User: The target is ribosomal protein S18 acetylase RimI, from Bacillaceae.

Target sequence: MSYIIKKMTQKHAIEILTWKYEKPYDFYNNVLSGDALLELQNGSYRTVHSPTRELIGFFCFGSSAQVHSKNHKEIYKDNCLDIGIGMKPERTGQGNGHLFFANILQCIEEEFPKSVIRLTVASFNKRAIHLYEKFNFVQVHEFSNSRATFITMIKKK

Starting nanobody, numbered sequentially along the chain: QVQLQESGGGLVQTGGSLRLSCKASGRTSSIGLMAWSRQAPGKQREFVASIIWSSGSTYYSGSVKGRFTVSRDNAKETVYLQMNDLKPEDSAVYYCAADKRFSIFAFSPEDEYWGRGTQVTVSS

The two are predicted to dock like this:
């Protein structure tokens, strides 16, 4: 079954910002704030819904999906489409990732068919890295900021 | 608005252990994450370890994982870095950092507070 992709709304942004993940993925927890609401509503975010219209996740593209660091310009110098994803906490760790990511990639590739797709992931997140490798993403850079070590990965065709 | 004071640095032989402390003061209620970084002479500052203040979740660079442990004492507003099996390449100035909150997808502004650092020297 295909998932339904919609533009971000304030209602869904509030919901997403209150999601709480289990350790160690609470690294990705947010705080509901004015700045976070403005970020999610900046036009680069989409919500992902089940066929029964349940909110199950979201994704973003462009600079919103980049991770700030001292070497930001060097890390992101190649002209790629950066993407970021987040699945509802209750659906993580249960084998849902492949279908979730496949639907997102299909949407991205249809909208941006000539773009090289890149993502950035914290290096501790082996579950996500393993998923991305199944979709032919390969590591390009490794870098850190004050919070964690990250890798960038680029999708091979 | 947040002040950080590191202590516990010094000289230690290869294979030895050392424990660093970082005391936070000021407007500490806004701290979401505390971290350790280090800088060796002629090198860029590099991430060592971090801890989420509320949950205690910890994260490590690959070069220190299994040898270093970050921990916290919320009552004392203090973070620790236990360093075991020290090697000469661990010699550096160690800096404590605090960050108020991180944004979605680890996309974050640069609202960080840093201590002045403490020297760790590992001799052969």
């Amino acid at each position: 079954m295909s998932y339904i992709i919609k533009k971000m709304t304030q209602k869904h942004a509030i919901e997403i910002l209150t999601w709480k993940y289990e350790k160690p993925y609470d690294f990705y927890n947010n705080v509901l704030s004015g700045d976070a609401l403005l970020e999610l509503q900046n036009g680069s975010y989409r919500t992902v819904h089940s066929p029964t219209r349940e909110l199950i996740g979201f994704f973003c593209f462009g600079s919103s999906a980049q991770v700030h660091s001292k070497n930001h310009k060097e890390i992101y110098k190649d002209n790629c489409l950066d993407i970021g994803i987040g699945m509802k906490p209750e659906r993580t760790g249960q084998g849902n990732g492949h279908l979730f990511f496949a639907n997102i990639l299909q949407c991205i590739e249809e909208e941006f068919p000539k773009s090289v797709i890149r993502l950035t992931v914290a290096s501790f997140n082996k579950r996500a890295i393993h998923l991305y490798e199944k979709f032919n993403f390969v590591q390009v850079h490794e870098f850190s900021n004050s919070r964690a070590t990250f890798i960038t990965m680029i999708k091979k065709k | 608005q947040v002040q950080l004071q590191e202590s516990g640095g010094g000289l230690v032989q290869t294979g030895g252990s050392l424990r660093l402390s970082c005391k936070a003061s000021g407007r500490t209620s806004s701290i979401g994450l505390m971290a350790w970084s280090r800088q060796a002479p002629g090198k860029q500052r590099e991430f060592v370890a971090s801890i989420i203040w509320s949950s205690g979740s910890t994260y490590y660079s690959g070069s220190v994982k299994g040898r270093f442990t970050v921990s916290r004492d919320n009552a004392k507003e203090t973070v620790y870095l236990q360093m075991n099996d020290l090697k000469p390449e661990d010699s550096a100035v160690y800096y404590c950092a605090a960050d108020k909150r991180f944004s979605i997808f680890a996309f974050s502004p640069e609202d960080e507070y840093w201590g002045r650092g403490t020297q760790v020297t590992v001799s052969s």

Model: All structures and outcomes here come from a structure prediction model, and real binding may differ.

User: What does replacing the nanobody's isoleucine 52 with valine, in CDR2, do?

Model: Predicted binding is much weaker. Both side chains only graze the target's Asp26 and Phe27, so local contacts do not explain the drop. Farther off, CDR3 shifts, with Phe102 leaving the target's Phe27 and Arg147 for Ala36. The starting design remains the incumbent.

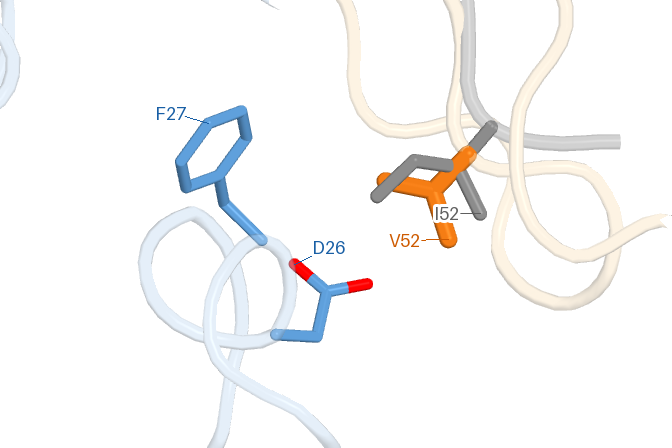
Isoleucine 52 to valine near Asp26 and Phe27, with the old side chain gray, the new one orange and target residues blue. Each close-up shows one of several predicted models, with close polar atoms joined by dashes; the description keeps to bonds found in a majority of the models.

User: What about phenylalanine 102 to glycine and serine 108 to arginine, both in CDR3?

Model: Computed binding is essentially unchanged, so the incumbent stays. Glycine gives up the ring's contacts with the target's Phe27 and Arg147, while Arg108 merely brushes the target's Asp35. The ring may be dispensable, or the replacements may offset each other.

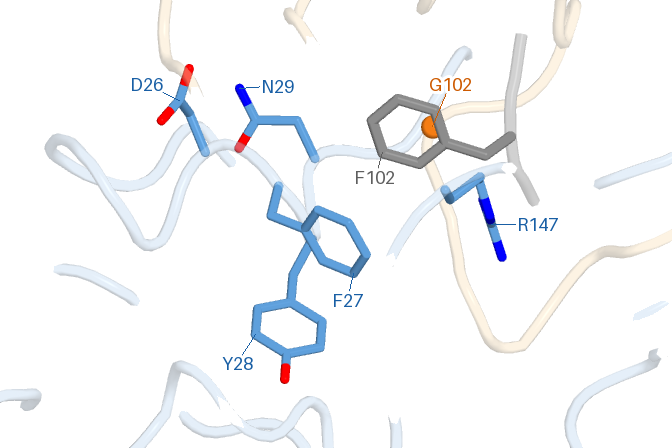
Phenylalanine 102 to glycine, with the target's Asp26 to Asn29 and Arg147.

User: The next candidate combines leucine 33 to histidine in CDR1 with aspartate 99 to threonine, phenylalanine 105 to asparagine and phenylalanine 107 to valine in CDR3.

Model: It is a poorer predicted binder and is dropped. His33 adds a hydrogen bond to the target's Arg147, and Val107 moves against that residue, but Thr99 cannot keep aspartate's salt bridge to it. Asn105 also abandons the largely hydrophobic target patch of Tyr45, Phe58, Cys60, Gly84 and Ile85. Either loss could contribute.

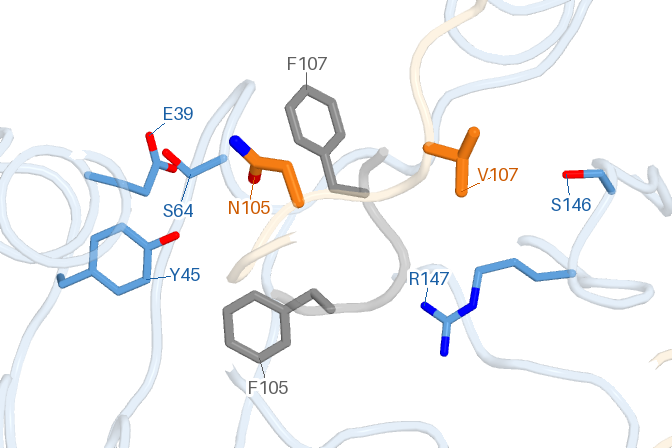
Phenylalanine 105 to asparagine and phenylalanine 107 to valine near the target's Tyr45, Ser64 and Arg147, with the old binder laid onto the new pose.

User: And phenylalanine 105 to serine alone?

Model: Computed binding goes down, and Phe105 stays. Serine lies against the target's Glu39 instead of covering the patch around Tyr45 and Phe58. A small polar side chain probably cannot bury that surface as the ring does.

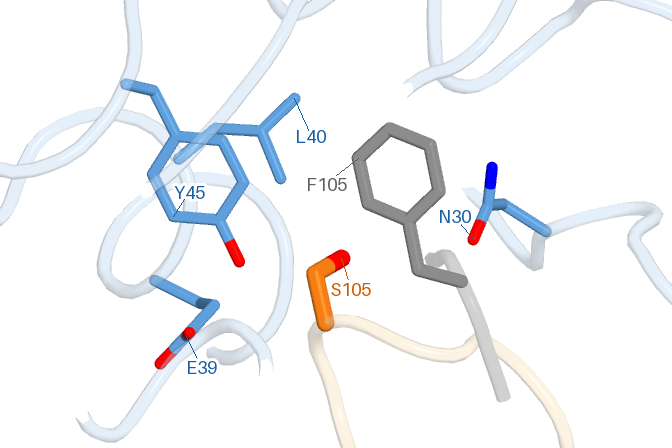
Phenylalanine 105 to serine near the target's Glu39, Leu40 and Tyr45, with the old binder laid onto the new pose.

User: How does arginine 101 to glutamine fare with phenylalanine 102 to glycine, in CDR3?

Model: This pair is predicted to stabilize the complex and becomes the incumbent. Arg101 made a hydrogen bond through its backbone to the target's Arg147, whereas Gln101 bonds to the backbone of the target's Asp26. Gly102 again sheds the ring's contacts. Removing a positive charge near Arg147 may help, as may a more flexible loop, but neither replacement is tested alone.

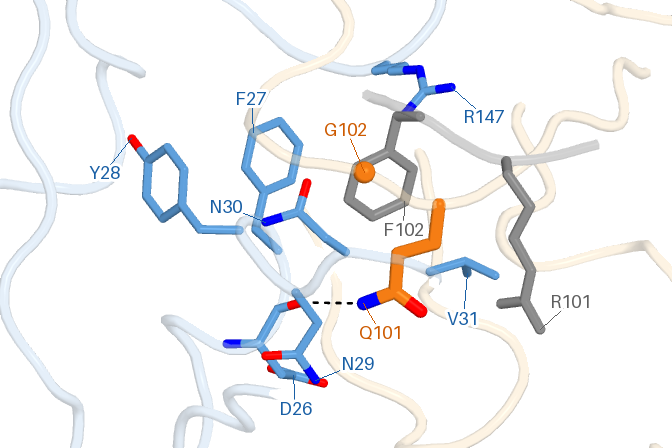
Arginine 101 to glutamine and phenylalanine 102 to glycine, with the target's Asp26 to Val31 and Arg147.

User: What follows from leucine 33 to arginine, plus serine 55 to glycine in CDR2?

Model: The candidate is a far poorer predicted binder, and neither replacement is kept. Where leucine rested against the target's Arg147, arginine brings a like charge that probably repels it. Gly55 retains the backbone hydrogen bond to the target's Lys23 but loses serine's bond to Asp26.

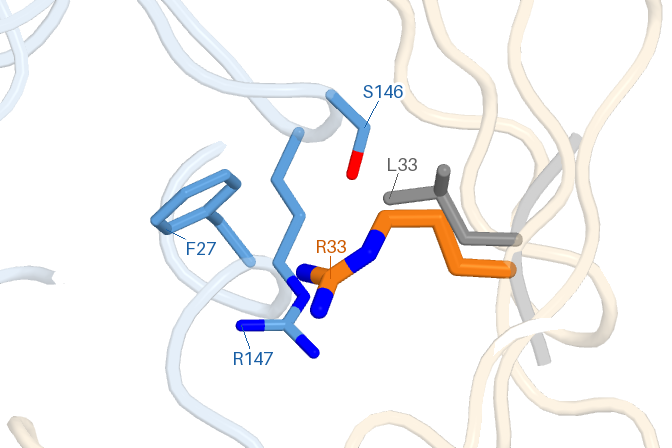
Leucine 33 to arginine beside the target's Phe27, Ser146 and Arg147.

User: And leucine 33 to threonine, with serine 103 to alanine in CDR3?

Model: Predicted binding is much weaker than the incumbent's, so both are discarded. The shorter threonine no longer reaches the target's Arg147, and alanine lacks the hydroxyl for Ser103's hydrogen bond to the target's Asn30. Their shares of the drop cannot be separated.

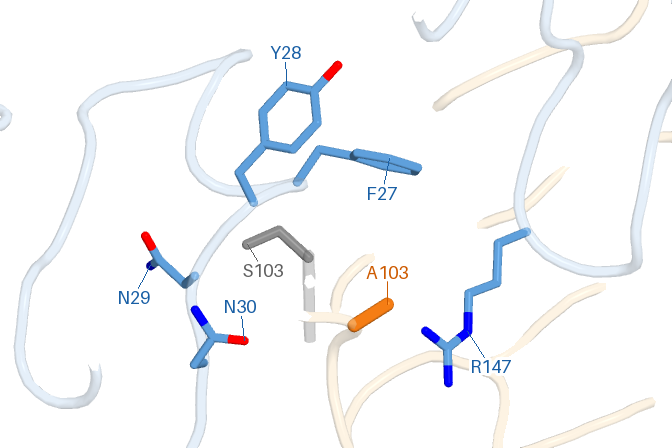
Serine 103 to alanine, with the target's Phe27 to Asn30 and Arg147.

User: What about leucine 33 to phenylalanine?

Model: Computed binding goes up, making this the incumbent. The ring keeps leucine's contact with the target's Arg147 and also reaches Phe27. An aromatic face suits both a guanidinium group and another ring, which plausibly explains the gain. The binder's Ser50 and Ile52 also settle against the target's Arg147 and Asp26, respectively.

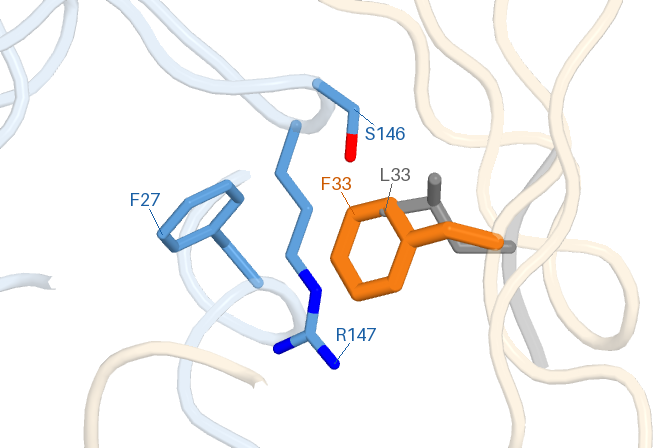
Leucine 33 to phenylalanine beside the target's Phe27, Ser146 and Arg147.

User: Next come tyrosine 59 to leucine in CDR2 and proline 109 to asparagine in CDR3.

Model: They are predicted to destabilize the complex greatly, and the incumbent holds. Leucine still touches the target's Phe27 and Phe124 and adds Ala148, but cannot make tyrosine's hydrogen bond to the backbone of Pro24. Asn109 loses most of proline's contact with the target's His68, and the binder's framework Phe47 pulls away from the target's Ser144 and Ser146.

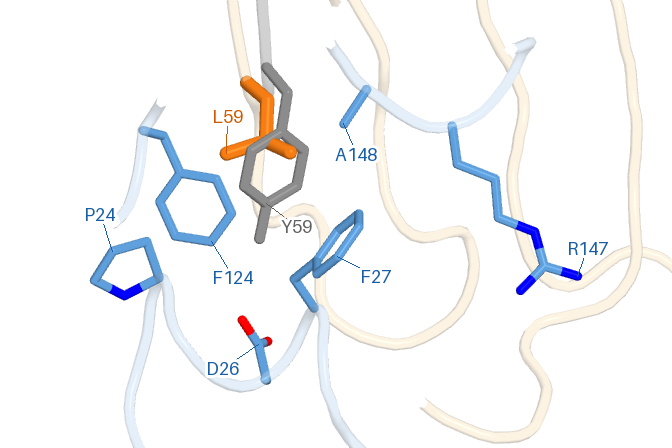
Tyrosine 59 to leucine among the target's Pro24, Phe27, Phe124 and Ala148.

User: What if serine 50 and tyrosine 59, both in CDR2, become aspartate?

Model: Predicted binding is far weaker, and the pair is set aside. The model finds no reliable placement, so new contacts are unknown. In the incumbent, Ser50 bonds to the backbone of the target's Arg147 and Tyr59 lies against the target's Phe27 and Phe124. Burying carboxylates there may be costly.

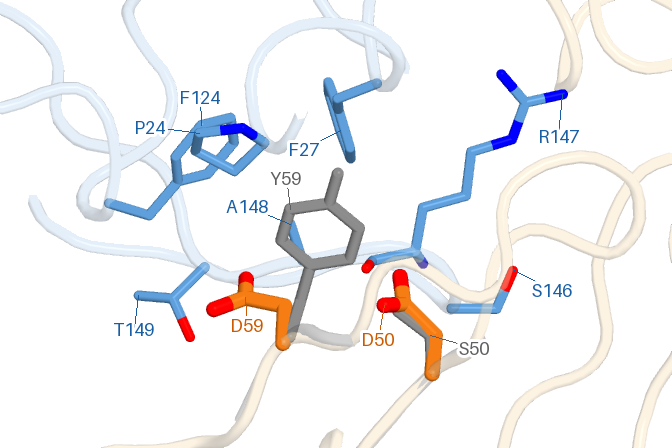
Serine 50 and tyrosine 59 to aspartate near the target's Phe27, Phe124 and Arg147, with the candidate laid onto the earlier pose.

User: Consider phenylalanine 33 to asparagine, serine 50 to alanine, serine 57 to glutamine in CDR2 and alanine 106 to isoleucine in CDR3.

Model: Computed binding goes down sharply, again without a trustworthy pose, so none is retained. The replacements remove the ring between the target's Phe27 and Arg147, and the serines that bond to its Arg147 backbone and Asp26. Ala106 had no lasting contact. No single cause can be assigned.

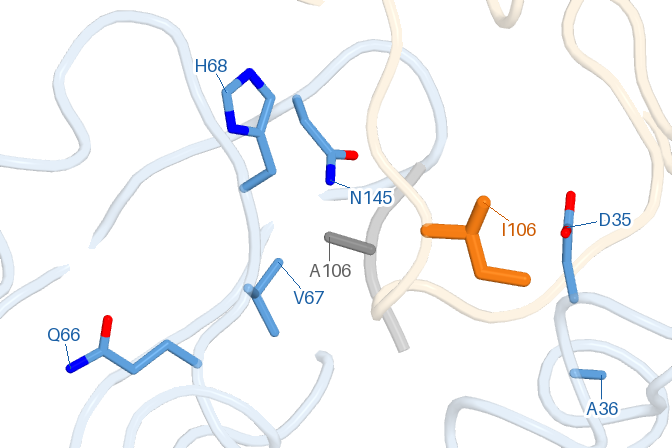
Alanine 106 to isoleucine near the target's Gln66, Val67 and His68, with the candidate laid onto the earlier pose.

User: How about tryptophan 53 to leucine in CDR2, with alanine 106 to glycine, phenylalanine 107 to glycine and serine 108 to arginine?

Model: This is a better predicted binder and takes over as the incumbent. Phe107's contacts with the target's Asn145 and Arg147 fade, but Gly106 forms a backbone-to-backbone hydrogen bond with the target's His68, and Arg108 a salt bridge with its Asp35. The binder's Ile104 gains the target's Ala36 and a backbone hydrogen bond to Glu39. The glycines may let CDR3 reseat, though the credit belongs to the group. Position 53 has no stable contact either way.

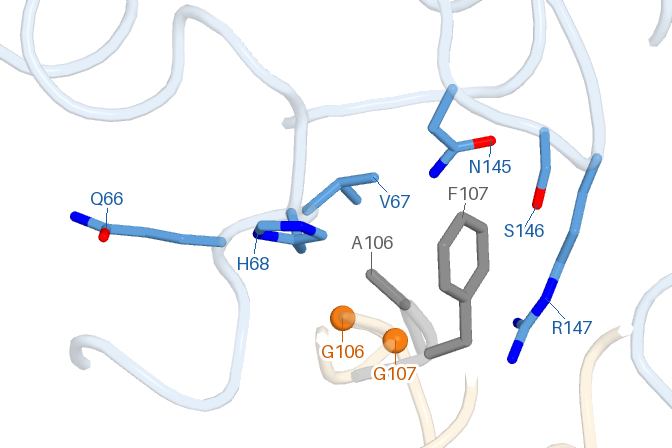
Alanine 106 and phenylalanine 107 to glycine near the target's Gln66, His68, Asn145 and Arg147.

User: What of alanine 35 to isoleucine in CDR1, with serine 103 to asparagine, phenylalanine 105 to arginine and proline 109 to methionine?

Model: Predicted binding is weaker, leaving the incumbent in place. The binder's Ile35 meets the target's Ser146, Met109 trades the target's His68 for Ser146 and Arg147, and position 103 stays peripheral. Charged Arg105 leaves the hydrophobic patch, a likely cost given the result with serine there.

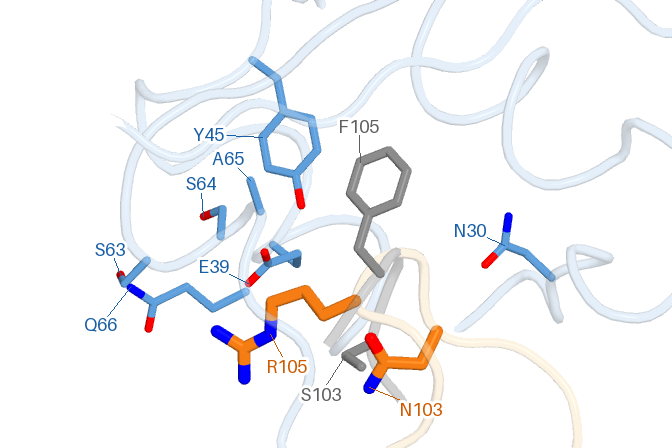
Phenylalanine 105 to arginine and serine 103 to asparagine near the target's Asn30, Glu39, Tyr45 and Ser64.

User: And phenylalanine 105 to valine by itself?

Model: That is predicted to destabilize the complex, so it is not adopted. Valine holds none of the ring's contacts, and neighboring Ile104 loses the target's Ala36, Glu39 and Phe58. Hydrophobicity alone seems insufficient without the ring's size and reach.

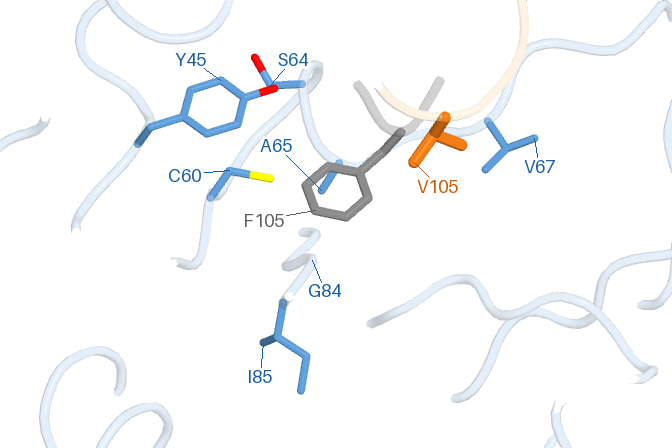
Phenylalanine 105 to valine near the target's Tyr45, Cys60, Ala65, Gly84 and Ile85.

User: What happens with phenylalanine 33 to asparagine, aspartate 99 to isoleucine, glutamine 101 to proline and serine 103 to glycine?

Model: Computed binding holds about level, and the incumbent is unchanged. Asn33 loses the target's Phe27, and the salt bridges from the binder's Asp99 and Arg108 disappear. However, Asn33, Ile99 and Pro101 all press against the target's Arg147, and Gly107 gains a backbone hydrogen bond with the target's Gln66. These may compensate. Position 103 remains marginal.

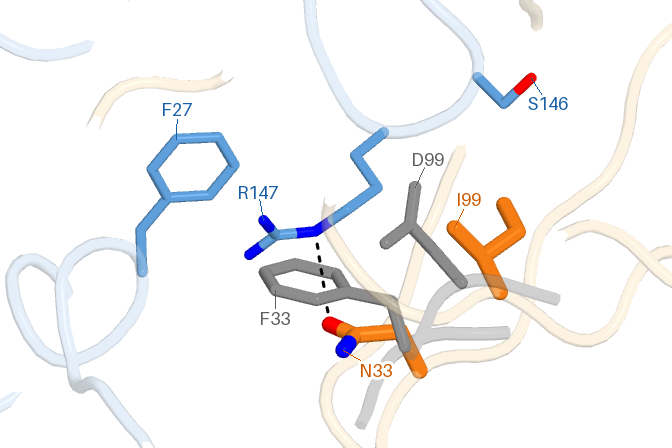
Aspartate 99 to isoleucine and phenylalanine 33 to asparagine beside the target's Phe27, Ser146 and Arg147.

User: And isoleucine 104 to leucine with arginine 108 to asparagine, in CDR3?

Model: The candidate is a poorer predicted binder and is not kept. Leucine retains the target's Leu40 and Tyr45 and picks up Asn30, but loses Ala36, Glu39 and Phe58, perhaps because it branches differently. Neutral Asn108 forfeits the salt bridge to the target's Asp35, and Gly106's bond to the target's His68 also goes.

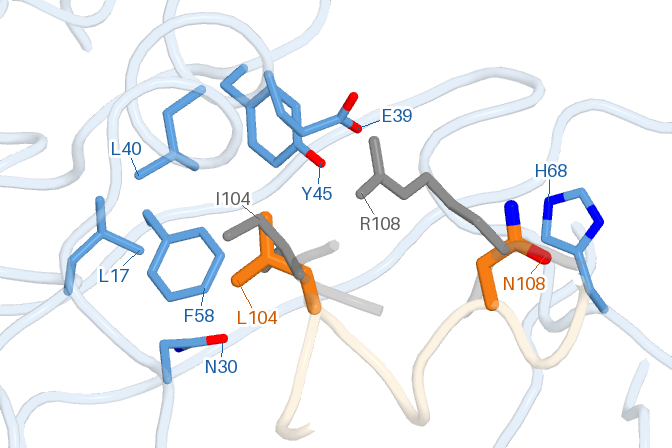
Isoleucine 104 to leucine and arginine 108 to asparagine, with the target's Glu39, Leu40, Tyr45, Phe58 and His68.

User: Which design is best overall?

Model: The incumbent, with Phe33, Leu53, Gln101, Gly102, Gly106, Gly107 and Arg108. Its predicted binding is far stronger than the starting design's, and its interface is modelled with confidence.

Final sequence: QVQLQESGGGLVQTGGSLRLSCKASGRTSSIGFMAWSRQAPGKQREFVASIILSSGSTYYSGSVKGRFTVSRDNAKETVYLQMNDLKPEDSAVYYCAADKQGSIFGGRPEDEYWGRGTQVTVSS

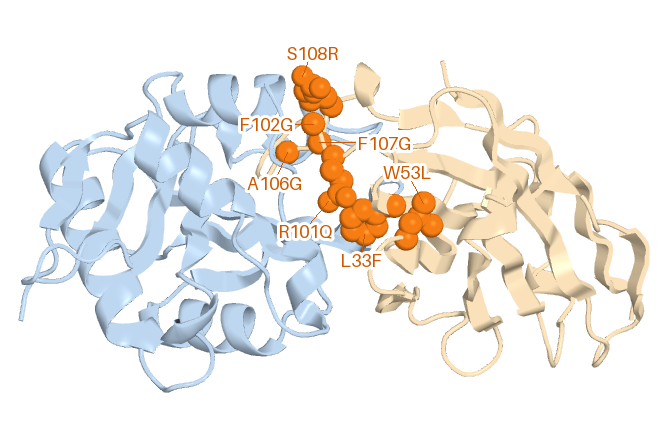
The final complex, with the target pale blue, the binder pale orange and side chains that differ from the start as orange spheres.

User: What does this target want from a binder?

Model: The predictions favor a large aromatic side chain at binder position 105, covering the target's Tyr45, Phe58, Cys60 and Ile85, and another at 33, spanning the target's Phe27 and Arg147. Around Arg147 they favor close packing, including framework Phe47, while Asp99's salt bridge appears replaceable in some combinations.

With less certainty, since these positions change only in groups, they favor the binder's Ser50, Ser55, Ser57 and Tyr59 for hydrogen bonds to the target's Arg147 backbone, Asp26 and Pro24 backbone. The same caution applies in CDR3 to Gln101, glycines at 102, 106 and 107, Ile104 against the target's helix around Glu39, and Arg108 opposite the target's Asp35.

They disfavor small or polar side chains at 105 and valine at 52, and probably also positive charge at 33 and aspartates at 50 and 59.